Side-chain changes in a nanobody against a bacterial proteic killer suppression protein

The target is a bacterial proteic killer suppression protein, possibly a single domain of it, and the binder is a 125-residue nanobody.

Target sequence: MQRKDRQAARKLEYVDLAVQLEDLKVPPGNRLHPLSGNRQGQHAISINDQWRICFRFEGGDAYEVEVCDYH

Starting nanobody: QVQLVETGGGLVQTGGSLRLSCKASGRTSSIIYMGWFRQAPGKERDFVAKILSVGSITTYADSVKGRFTISRDNASNMVYLLMNNLKPEDTAVYYCAAGLRLKLTSYSESSYNYWGQGTQVTVSS

This is the structural model for those sequences.
């Protein structure tokens, strides 16, 4: 198992366990932020300096979840 | 709309191997995870394995760990279940399933939104 897969798995656990979007402000290293443009309505949290998890959060669940490279 | 089609089922001897395939088509970009369930005659449909599109994270039922391997080919929208060291108790109809919301710890079939029609695997002694 690659190190980034374990890092991604940890961050995905935060997203899975969140009951509201604001839960993802902790820990601060998540750097929770909204996305814009073609991703309007989505949010992201950081995995590391290269990768982030992008998702749409509705009703306590995360949809359209993907791992994205910083662009 | 997501359509799932399983292939690769059949008759195999105890100790043998099979690889099941599941082709996803339609709006596949919304799929977060795909998995396999199985249903033996007279039993409930049981979780076998799942793989997340994100991070290639895999989860297995205890009864298949070390024998089965789930994998994904993103280019072809295929998910595979490689089944080694098959036993008669693995005999079941195997179903492919796809989920649209993130659920890391759920083994429940209610977490999956789309299902294939199933493929029969029969393991003879």
């Amino acid at each position: 198992m690659q190190r980034k897969d374990r890092q991604a798995a940890r961050k995905l656990e935060y997203v899975d366990l969140a009951v509201q979007l604001e839960d993802l402000k902790v820990p601060p290293g998540n750097r929770l932020h909204p996305l814009s443009g073609n991703r309007q309505g989505q949010h992201a949290i950081s995995i590391n300096d290269q990768w982030r998890i992008c998702f749409r959060f509705e009703g306590g669940d995360a949809y359209e979840v993907e791992v994205c490279d910083y662009h | 709309q997501v359509q799932l089609v399983e292939t690769g089922g059949g008759l195999v001897q105890t100790g043998g191997s099979l690889r099941l395939s599941c082709k996803a088509s339609g709006r596949t970009s919304s799929i977060i995870y795909m998995g396999w369930f199985r249903q033996a005659p007279g039993k409930e449909r049981d979780f076998v394995a799942k793989i997340l599109s994100v991070g290639s994270i895999t989860t297995y039922a205890d009864s298949v760990k070390g024998r089965f391997t789930i994998s994904r080919d993103n280019a072809s929208n295929m998910v595979y279940l490689l089944m080694n060291n098959l036993k008669p108790e693995d005999t079941a109809v195997y179903y492919c399933a796809a989920g649209l919301r993130l659920k890391l710890t759920s083994y429940s079939e209610s977490s999956y939104n789309y299902w294939g029609q199933g493929t029969q695997v029969t393991v003879s002694s």

Residues are numbered sequentially along each chain, without an antibody numbering scheme. The site combines helical target residues (D5, A8, A9, L12, E13, V15, D16) with strand residues (D61, A62, Y63, E66, V67) and the loop residues E64 and V65. It offers a nonpolar surface bordered by acidic side chains. All structures and outcomes here are computed, and none is a laboratory measurement.

Every change is in the nanobody. Each mutant is compared with the parent, meaning the best design so far, beginning with the starting nanobody.

1. G55->N and T105->I. G55 in CDR2 only grazes target D5, and T105 in CDR3 only grazes target D16. Predicted affinity is about the same, and the parent stays. N55 comes near target D5, A9 and L12 without settling against them, I105 remains marginal, and nanobody I57 loses its packing on target A9. Neither new side chain seems to add a useful contact.

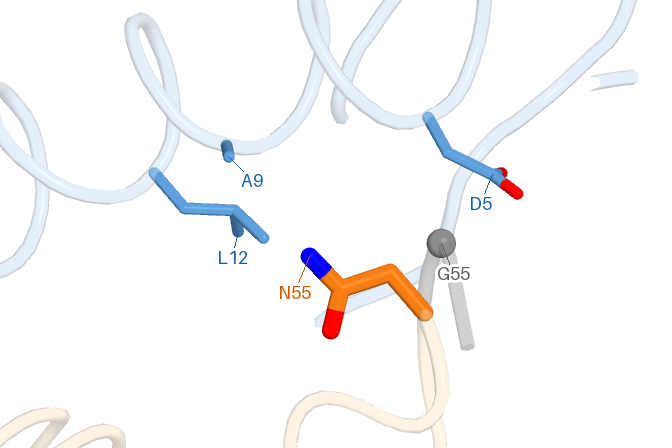
G55->N beside target D5, A9 and L12, with the old side chain in gray, the new one in orange and target residues in blue. Dashes in these pictures mark polar contacts in a single prediction; the text counts only contacts that most of the models share.

2. V54->G and G55->D, both in CDR2. V54 rests on target L12, V65, E66 and V67, while G55 lies just within reach of D5. The mutant is expected to be a much weaker binder and is dropped. It has no reliable modelled pose. Glycine removes a side chain that spans helix and strand, and aspartate brings negative charge near target D5, so either could be responsible.

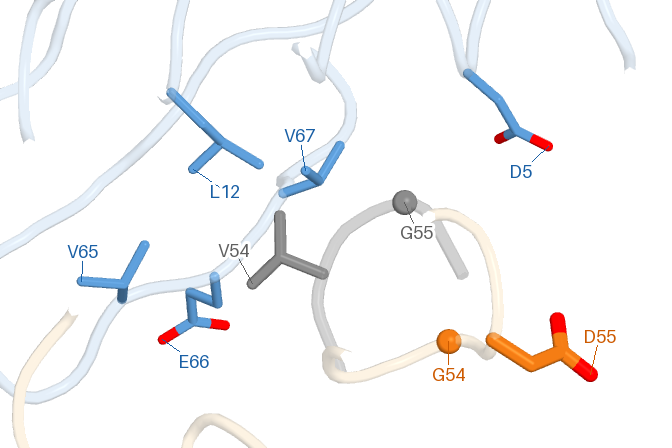
V54->G and G55->D overlaid on the parent's pose, with target D5, L12, V65, E66 and V67.

3. T105->I alone. The threonine makes only glancing contact with target D16. The predicted effect is neutral, so the change is not kept. Isoleucine touches D16 just as lightly, which suggests that this position lies at the rim, where a polar and a nonpolar side chain serve about equally.

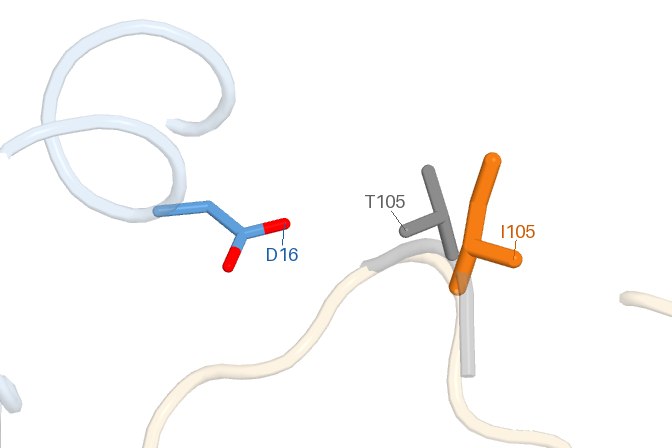
T105->I next to target D16.

4. I32->V. In CDR1, I32 packs against target Y63 and V65. Predicted affinity is higher, and this mutant becomes the parent. Valine, shorter by one carbon, keeps V65 and gives up Y63. The contacts alone do not explain the gain, although a smaller side chain may let the neighbouring loops sit more comfortably.

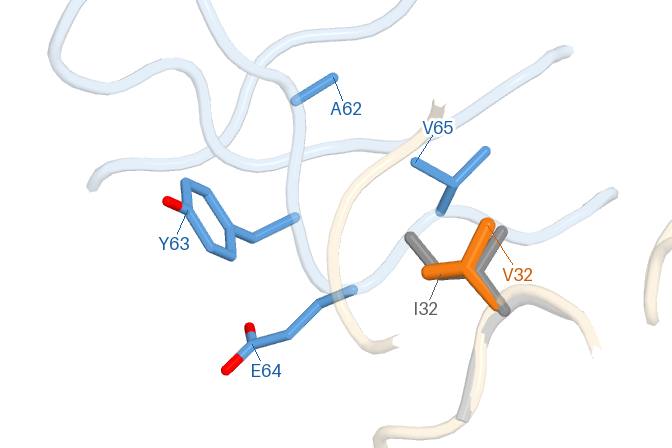
I32->V with target A62, Y63, E64 and V65.

5. G55->L and I57->M, both in CDR2. G55 has no consistent target contact in this parent, and I57 sits against target A9. The modelled interaction gets stronger, and both changes are carried forward. L55 packs on target A8 and L12, and M57 keeps A9, while nanobody V54 loses L12. Leucine plausibly covers nonpolar helix surface that glycine left open and asparagine only brushed, but its share cannot be separated from that of the methionine.

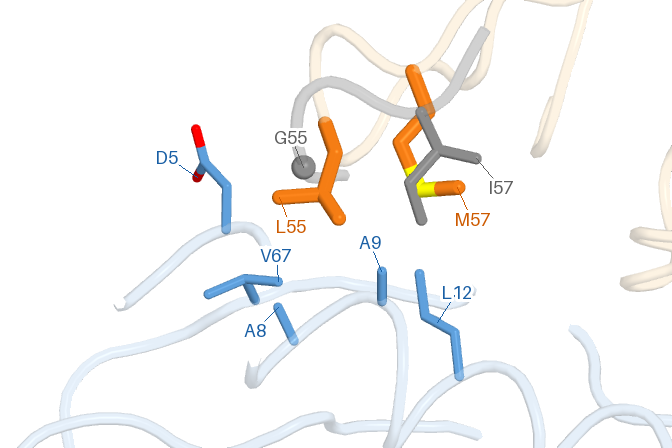
G55->L and I57->M with target D5, A8, A9, L12 and V67.

6. K103->E and L104->S, both in CDR3. K103 forms a salt bridge with target D61 in the starting design but now only skims D16 and D61. L104 lies on target L12, E13 and D16, and its backbone hydrogen-bonds to D16. The predicted effect is strongly negative, and the parent is retained. No dependable pose emerges. Glutamate would face two acidic residues and serine would give up most of the leucine's packing, and both may contribute.

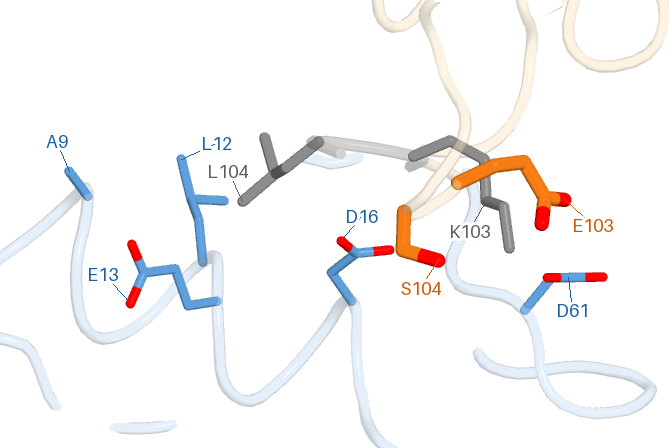
K103->E and L104->S overlaid on the parent's pose, with target L12, E13, D16 and D61.

7. V54->P and L55->F. In the parent, V54 contacts target E66 and V67, and L55 contacts A8 and L12. Predicted affinity is lower, so neither change is kept. P54 holds only E66, while F55 packs on L12, V65 and V67 and leaves A8. The ring appears to lean from the helix toward the strand, and proline may restrict the CDR2 backbone. Which matters more is unresolved.

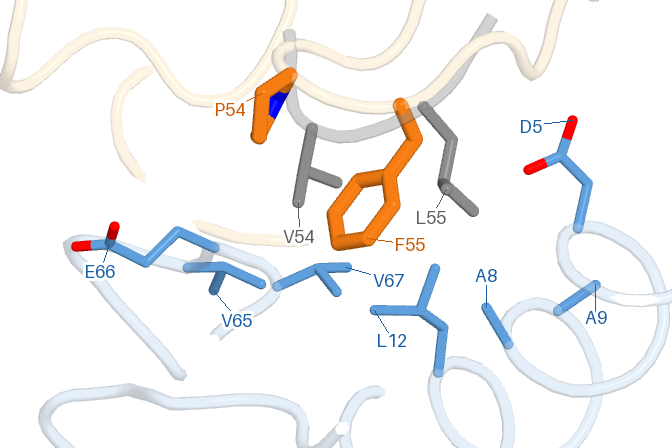
V54->P and L55->F with target A8, L12, V65, E66 and V67.

8. L100->I and K103->N, both in CDR3. L100 lightly touches target A62, Y63 and E64, and K103 lightly touches D16 and D61. This mutant is expected to be a stronger binder and takes over as the parent, now carrying V32, L55, M57, I100 and N103. I100 packs on target Y63, N103 only brushes D16, and nanobody V54 regains L12. Nanobody R101 loses a salt bridge with target D61. Better nonpolar packing may outweigh the lost charge pair, though neither change is tested alone.

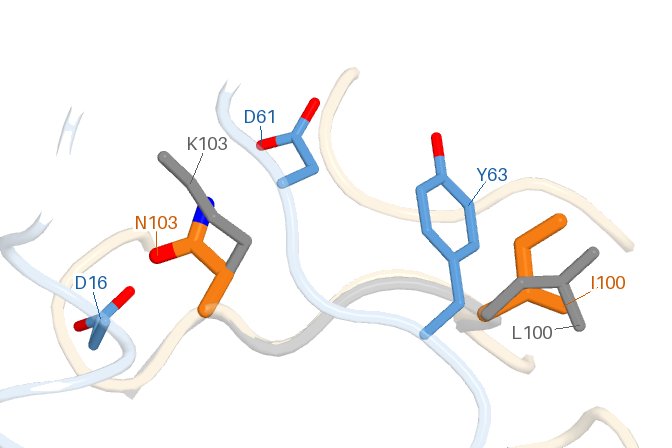
L100->I and K103->N with target D16, D61 and Y63.

9. M57->I and L102->Y. M57 rests on target A9. L102 in CDR3 packs against target L12, V15 and D16, and forms a backbone-to-backbone hydrogen bond with A62. The modelled interaction gets much weaker, and the mutant is set aside. Its position on the target is uncertain. Isoleucine is the starting residue at 57 and packs on A9 there, so suspicion falls on the bulky tyrosine at a position linking helix and strand.

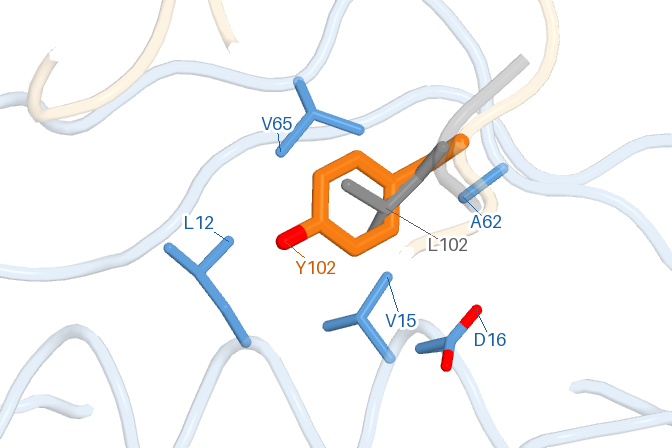
L102->Y with target L12, V15, D16, A62 and V65.

10. R101->E and L104->T. R101 in CDR3 lies against target D61 and Y63, and L104 covers L12, E13 and D16. Predicted affinity falls sharply, leaving the parent in place. The mutant cannot be positioned with confidence. Reversing the charge beside D61 probably causes repulsion, and threonine is shorter and more polar than leucine, but the pair does not show which costs more.

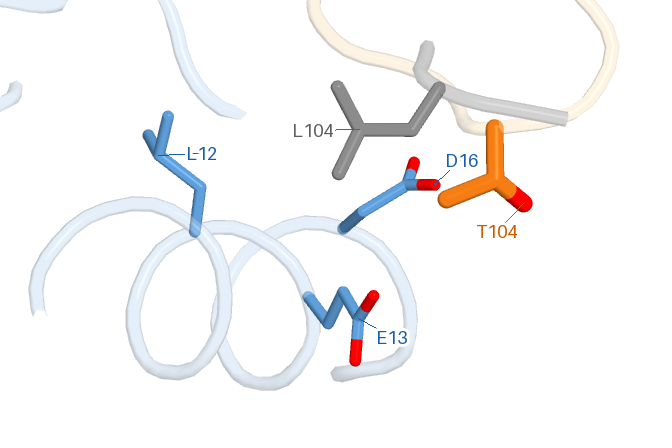
L104->T overlaid on the parent's pose, with target L12, E13 and D16.

11. Y33->Q and L102->Y. Y33 in CDR1 makes no lasting target contact, whereas L102 touches target L12, V15 and D16 and pairs its backbone with A62. The result is a far weaker predicted binder, which is discarded. Q33 also stays off the target. Y102 keeps the leucine's contacts, adds packing on A62 and V65, and hydrogen-bonds to the backbone of L12. Elsewhere, nanobody L55 loses target A8 and L12, and V32 moves from V65 to E64. The ring may gain its contacts by displacing the other loops.

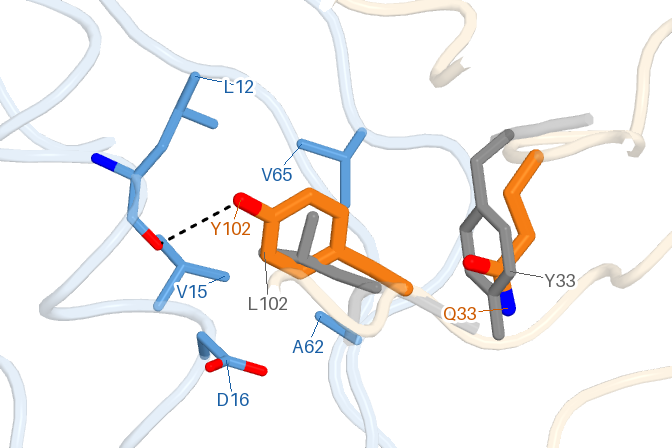
Y33->Q and L102->Y, with target L12, V15, D16, A62 and V65.

12. L104->Y and T105->P. L104 packs along target L12, E13 and D16, with a backbone hydrogen bond to D16, which T105 hardly reaches. The modelled interaction weakens greatly, and the parent stands. There is no trustworthy pose to inspect. Tyrosine may be too large for the leucine's place, and proline may bend the backbone next to that hydrogen bond.

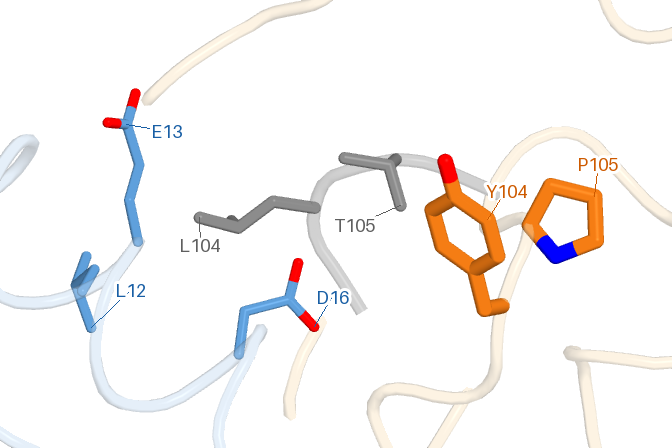
L104->Y and T105->P overlaid on the parent's pose, with target L12, E13 and D16.

13. I100->Y and L102->G. I100 sits on target Y63, and L102 on L12, V15 and D16. The predicted effect is heavily negative, so both changes are rejected. The mutant finds no well-defined pose. Glycine would empty the space that leucine fills and loosen the backbone that pairs with target A62. Any separate effect of the larger residue at 100 is unknown.

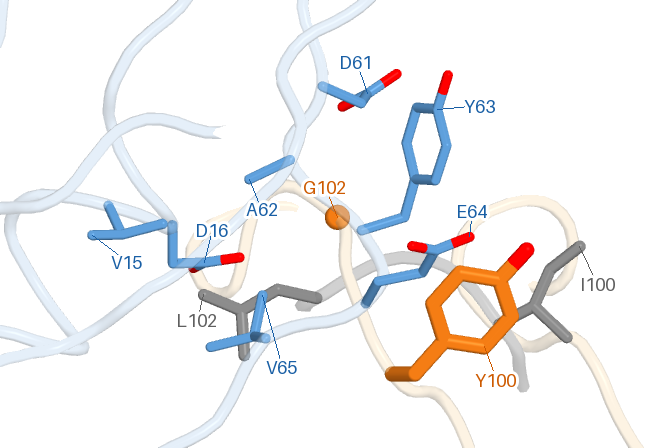
I100->Y and L102->G with target V15, D16, A62, Y63 and V65.

14. L102->Y and L104->P. These two leucines share target L12 and D16, and each makes a hydrogen bond through its backbone. Predicted affinity is far lower, and the parent is unchanged. The modelled placement is unreliable. Beyond the extra bulk at 102, proline has no backbone NH to donate and would probably disrupt the bond from 104 to D16.

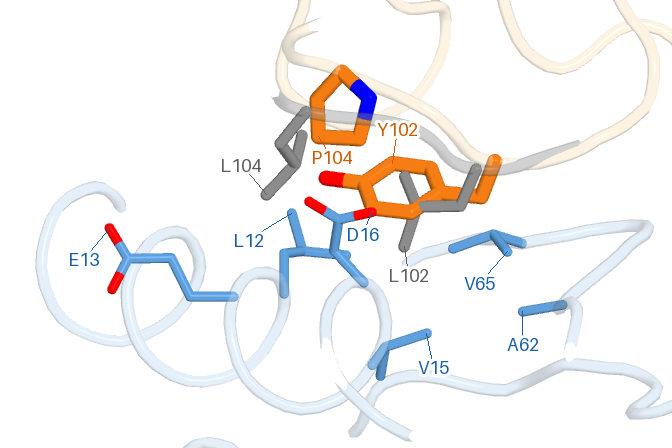
L102->Y and L104->P with target L12, E13, V15, D16 and A62.

15. L102->Y alone. The leucine contacts target L12, V15 and D16 and is hydrogen-bonded to A62. The mutant is expected to bind much more weakly and is not kept. Tyrosine preserves those contacts and adds packing on A62 and V65, but nanobody V32 loses V65 and L104 loses L12. This change is therefore enough by itself to cause a large predicted loss, probably because the ring crowds its neighbours. More contacts at one residue need not make a better interface.

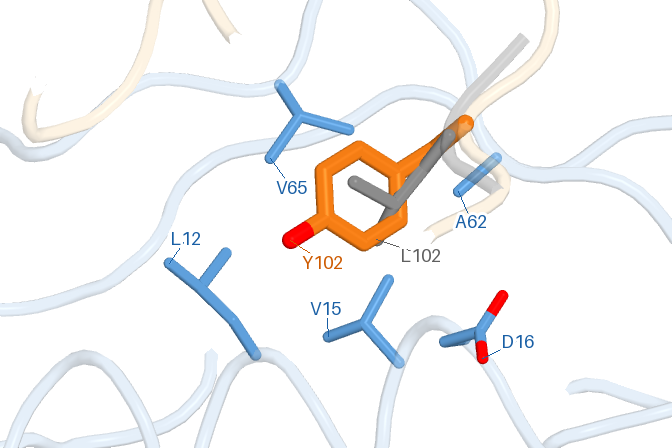
L102->Y with target L12, V15, D16, A62 and V65.

16. L55->F and L102->E. L55 now packs on target A8, L12 and V67, and L102 on L12, V15 and D16. The modelled interaction is much weaker, so the parent remains. No convincing pose is found. Glutamate would put a charge against nonpolar L12 and V15 and beside acidic D16, a likely penalty. Phenylalanine at 55 could contribute too, but it again appears only in a pair.

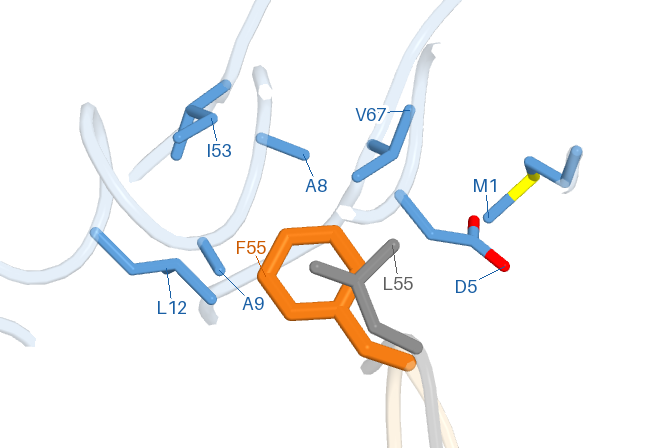
L55->F overlaid on the parent's pose, with target D5, A8, A9, L12 and V67.

17. L102->I alone. The side chain that meets target L12, V15 and D16 is swapped for its isomer. Predicted affinity drops steeply, and leucine stays. I102 keeps the backbone bond to A62 and packs on V15 and A62, but no longer on L12 or D16. Nanobody V32 loses target V65, and a regained salt bridge from R101 to D61 does not compensate. Isoleucine branches closer to the backbone, so this spot seems to require leucine's shape as well as its size and nonpolar character.

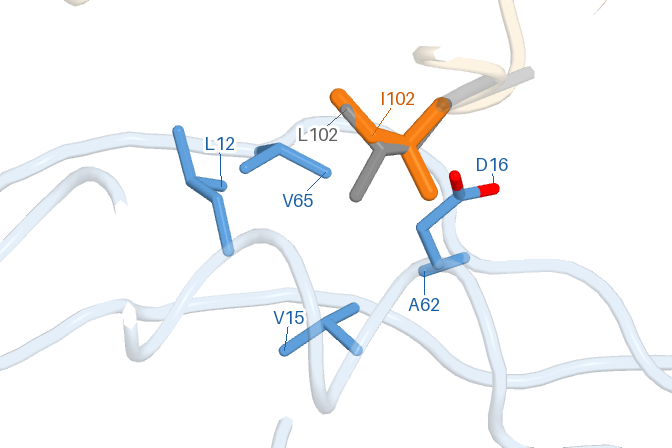
L102->I with target L12, V15, D16, A62 and V65.

18. L52->N and R101->N. L52 in CDR2 just brushes target L12, and R101 packs against D61 and Y63. The predicted effect is strongly negative, and the mutant is dropped. Its pose is undetermined. Asparagine lacks the reach and charge of arginine, and L52 may help support CDR2 despite its slight target contact. The two effects cannot be told apart.

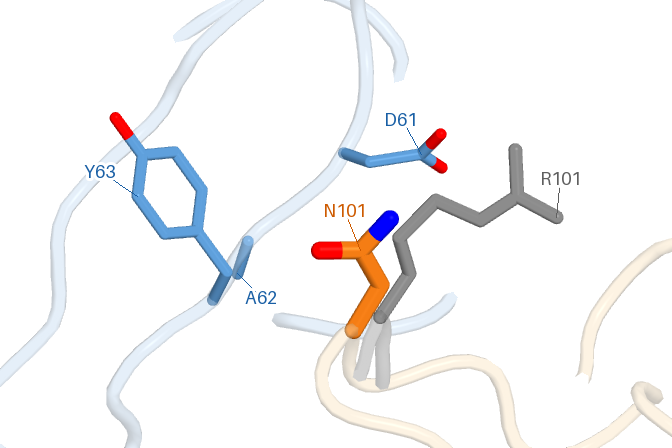
R101->N with target D61, A62 and Y63.

The best design overall is mutant 8, which carries I32->V, G55->L, I57->M, L100->I and K103->N. Its predicted affinity is far higher than that of the starting nanobody, and its modelled interface is moderately confident.

Final nanobody: QVQLVETGGGLVQTGGSLRLSCKASGRTSSIVYMGWFRQAPGKERDFVAKILSVLSMTTYADSVKGRFTISRDNASNMVYLLMNNLKPEDTAVYYCAAGIRLNLTSYSESSYNYWGQGTQVTVSS

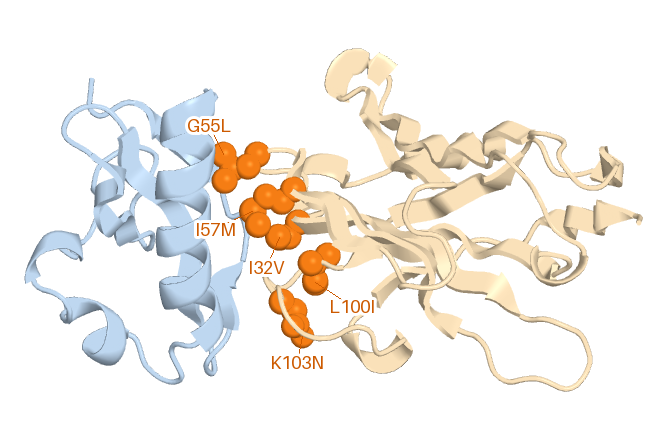
The whole final complex, with the target in pale blue, the nanobody in pale orange and side chains that differ from the start as orange spheres.

The predictions favor a binder that covers the nonpolar surface around target L12 with medium-sized aliphatic side chains. The clearest requirement is leucine at nanobody 102, packed on target L12, V15 and D16 with its backbone bonded to A62. Tyrosine and isoleucine each lower predicted affinity sharply there. Nanobody L104 extends the packing to target E13 and hydrogen-bonds to D16, while R101 lies on D61 and Y63. Both look worth keeping, although they are only ever replaced alongside another change.

Around this core, the predictions favor valine at nanobody 32 against target V65, and the best design places V54 on L12, E66 and V67, L55 on A8, L12 and V67, M57 on A9, and I100 on Y63. Position 105 accepts threonine or isoleucine, and a salt bridge to target D61 appears dispensable. On evidence that mostly comes from paired changes, the predictions disfavor acidic residues near target D5, D16 and D61, aromatic rings or small side chains in place of the packing residues, and proline in the contacting loops.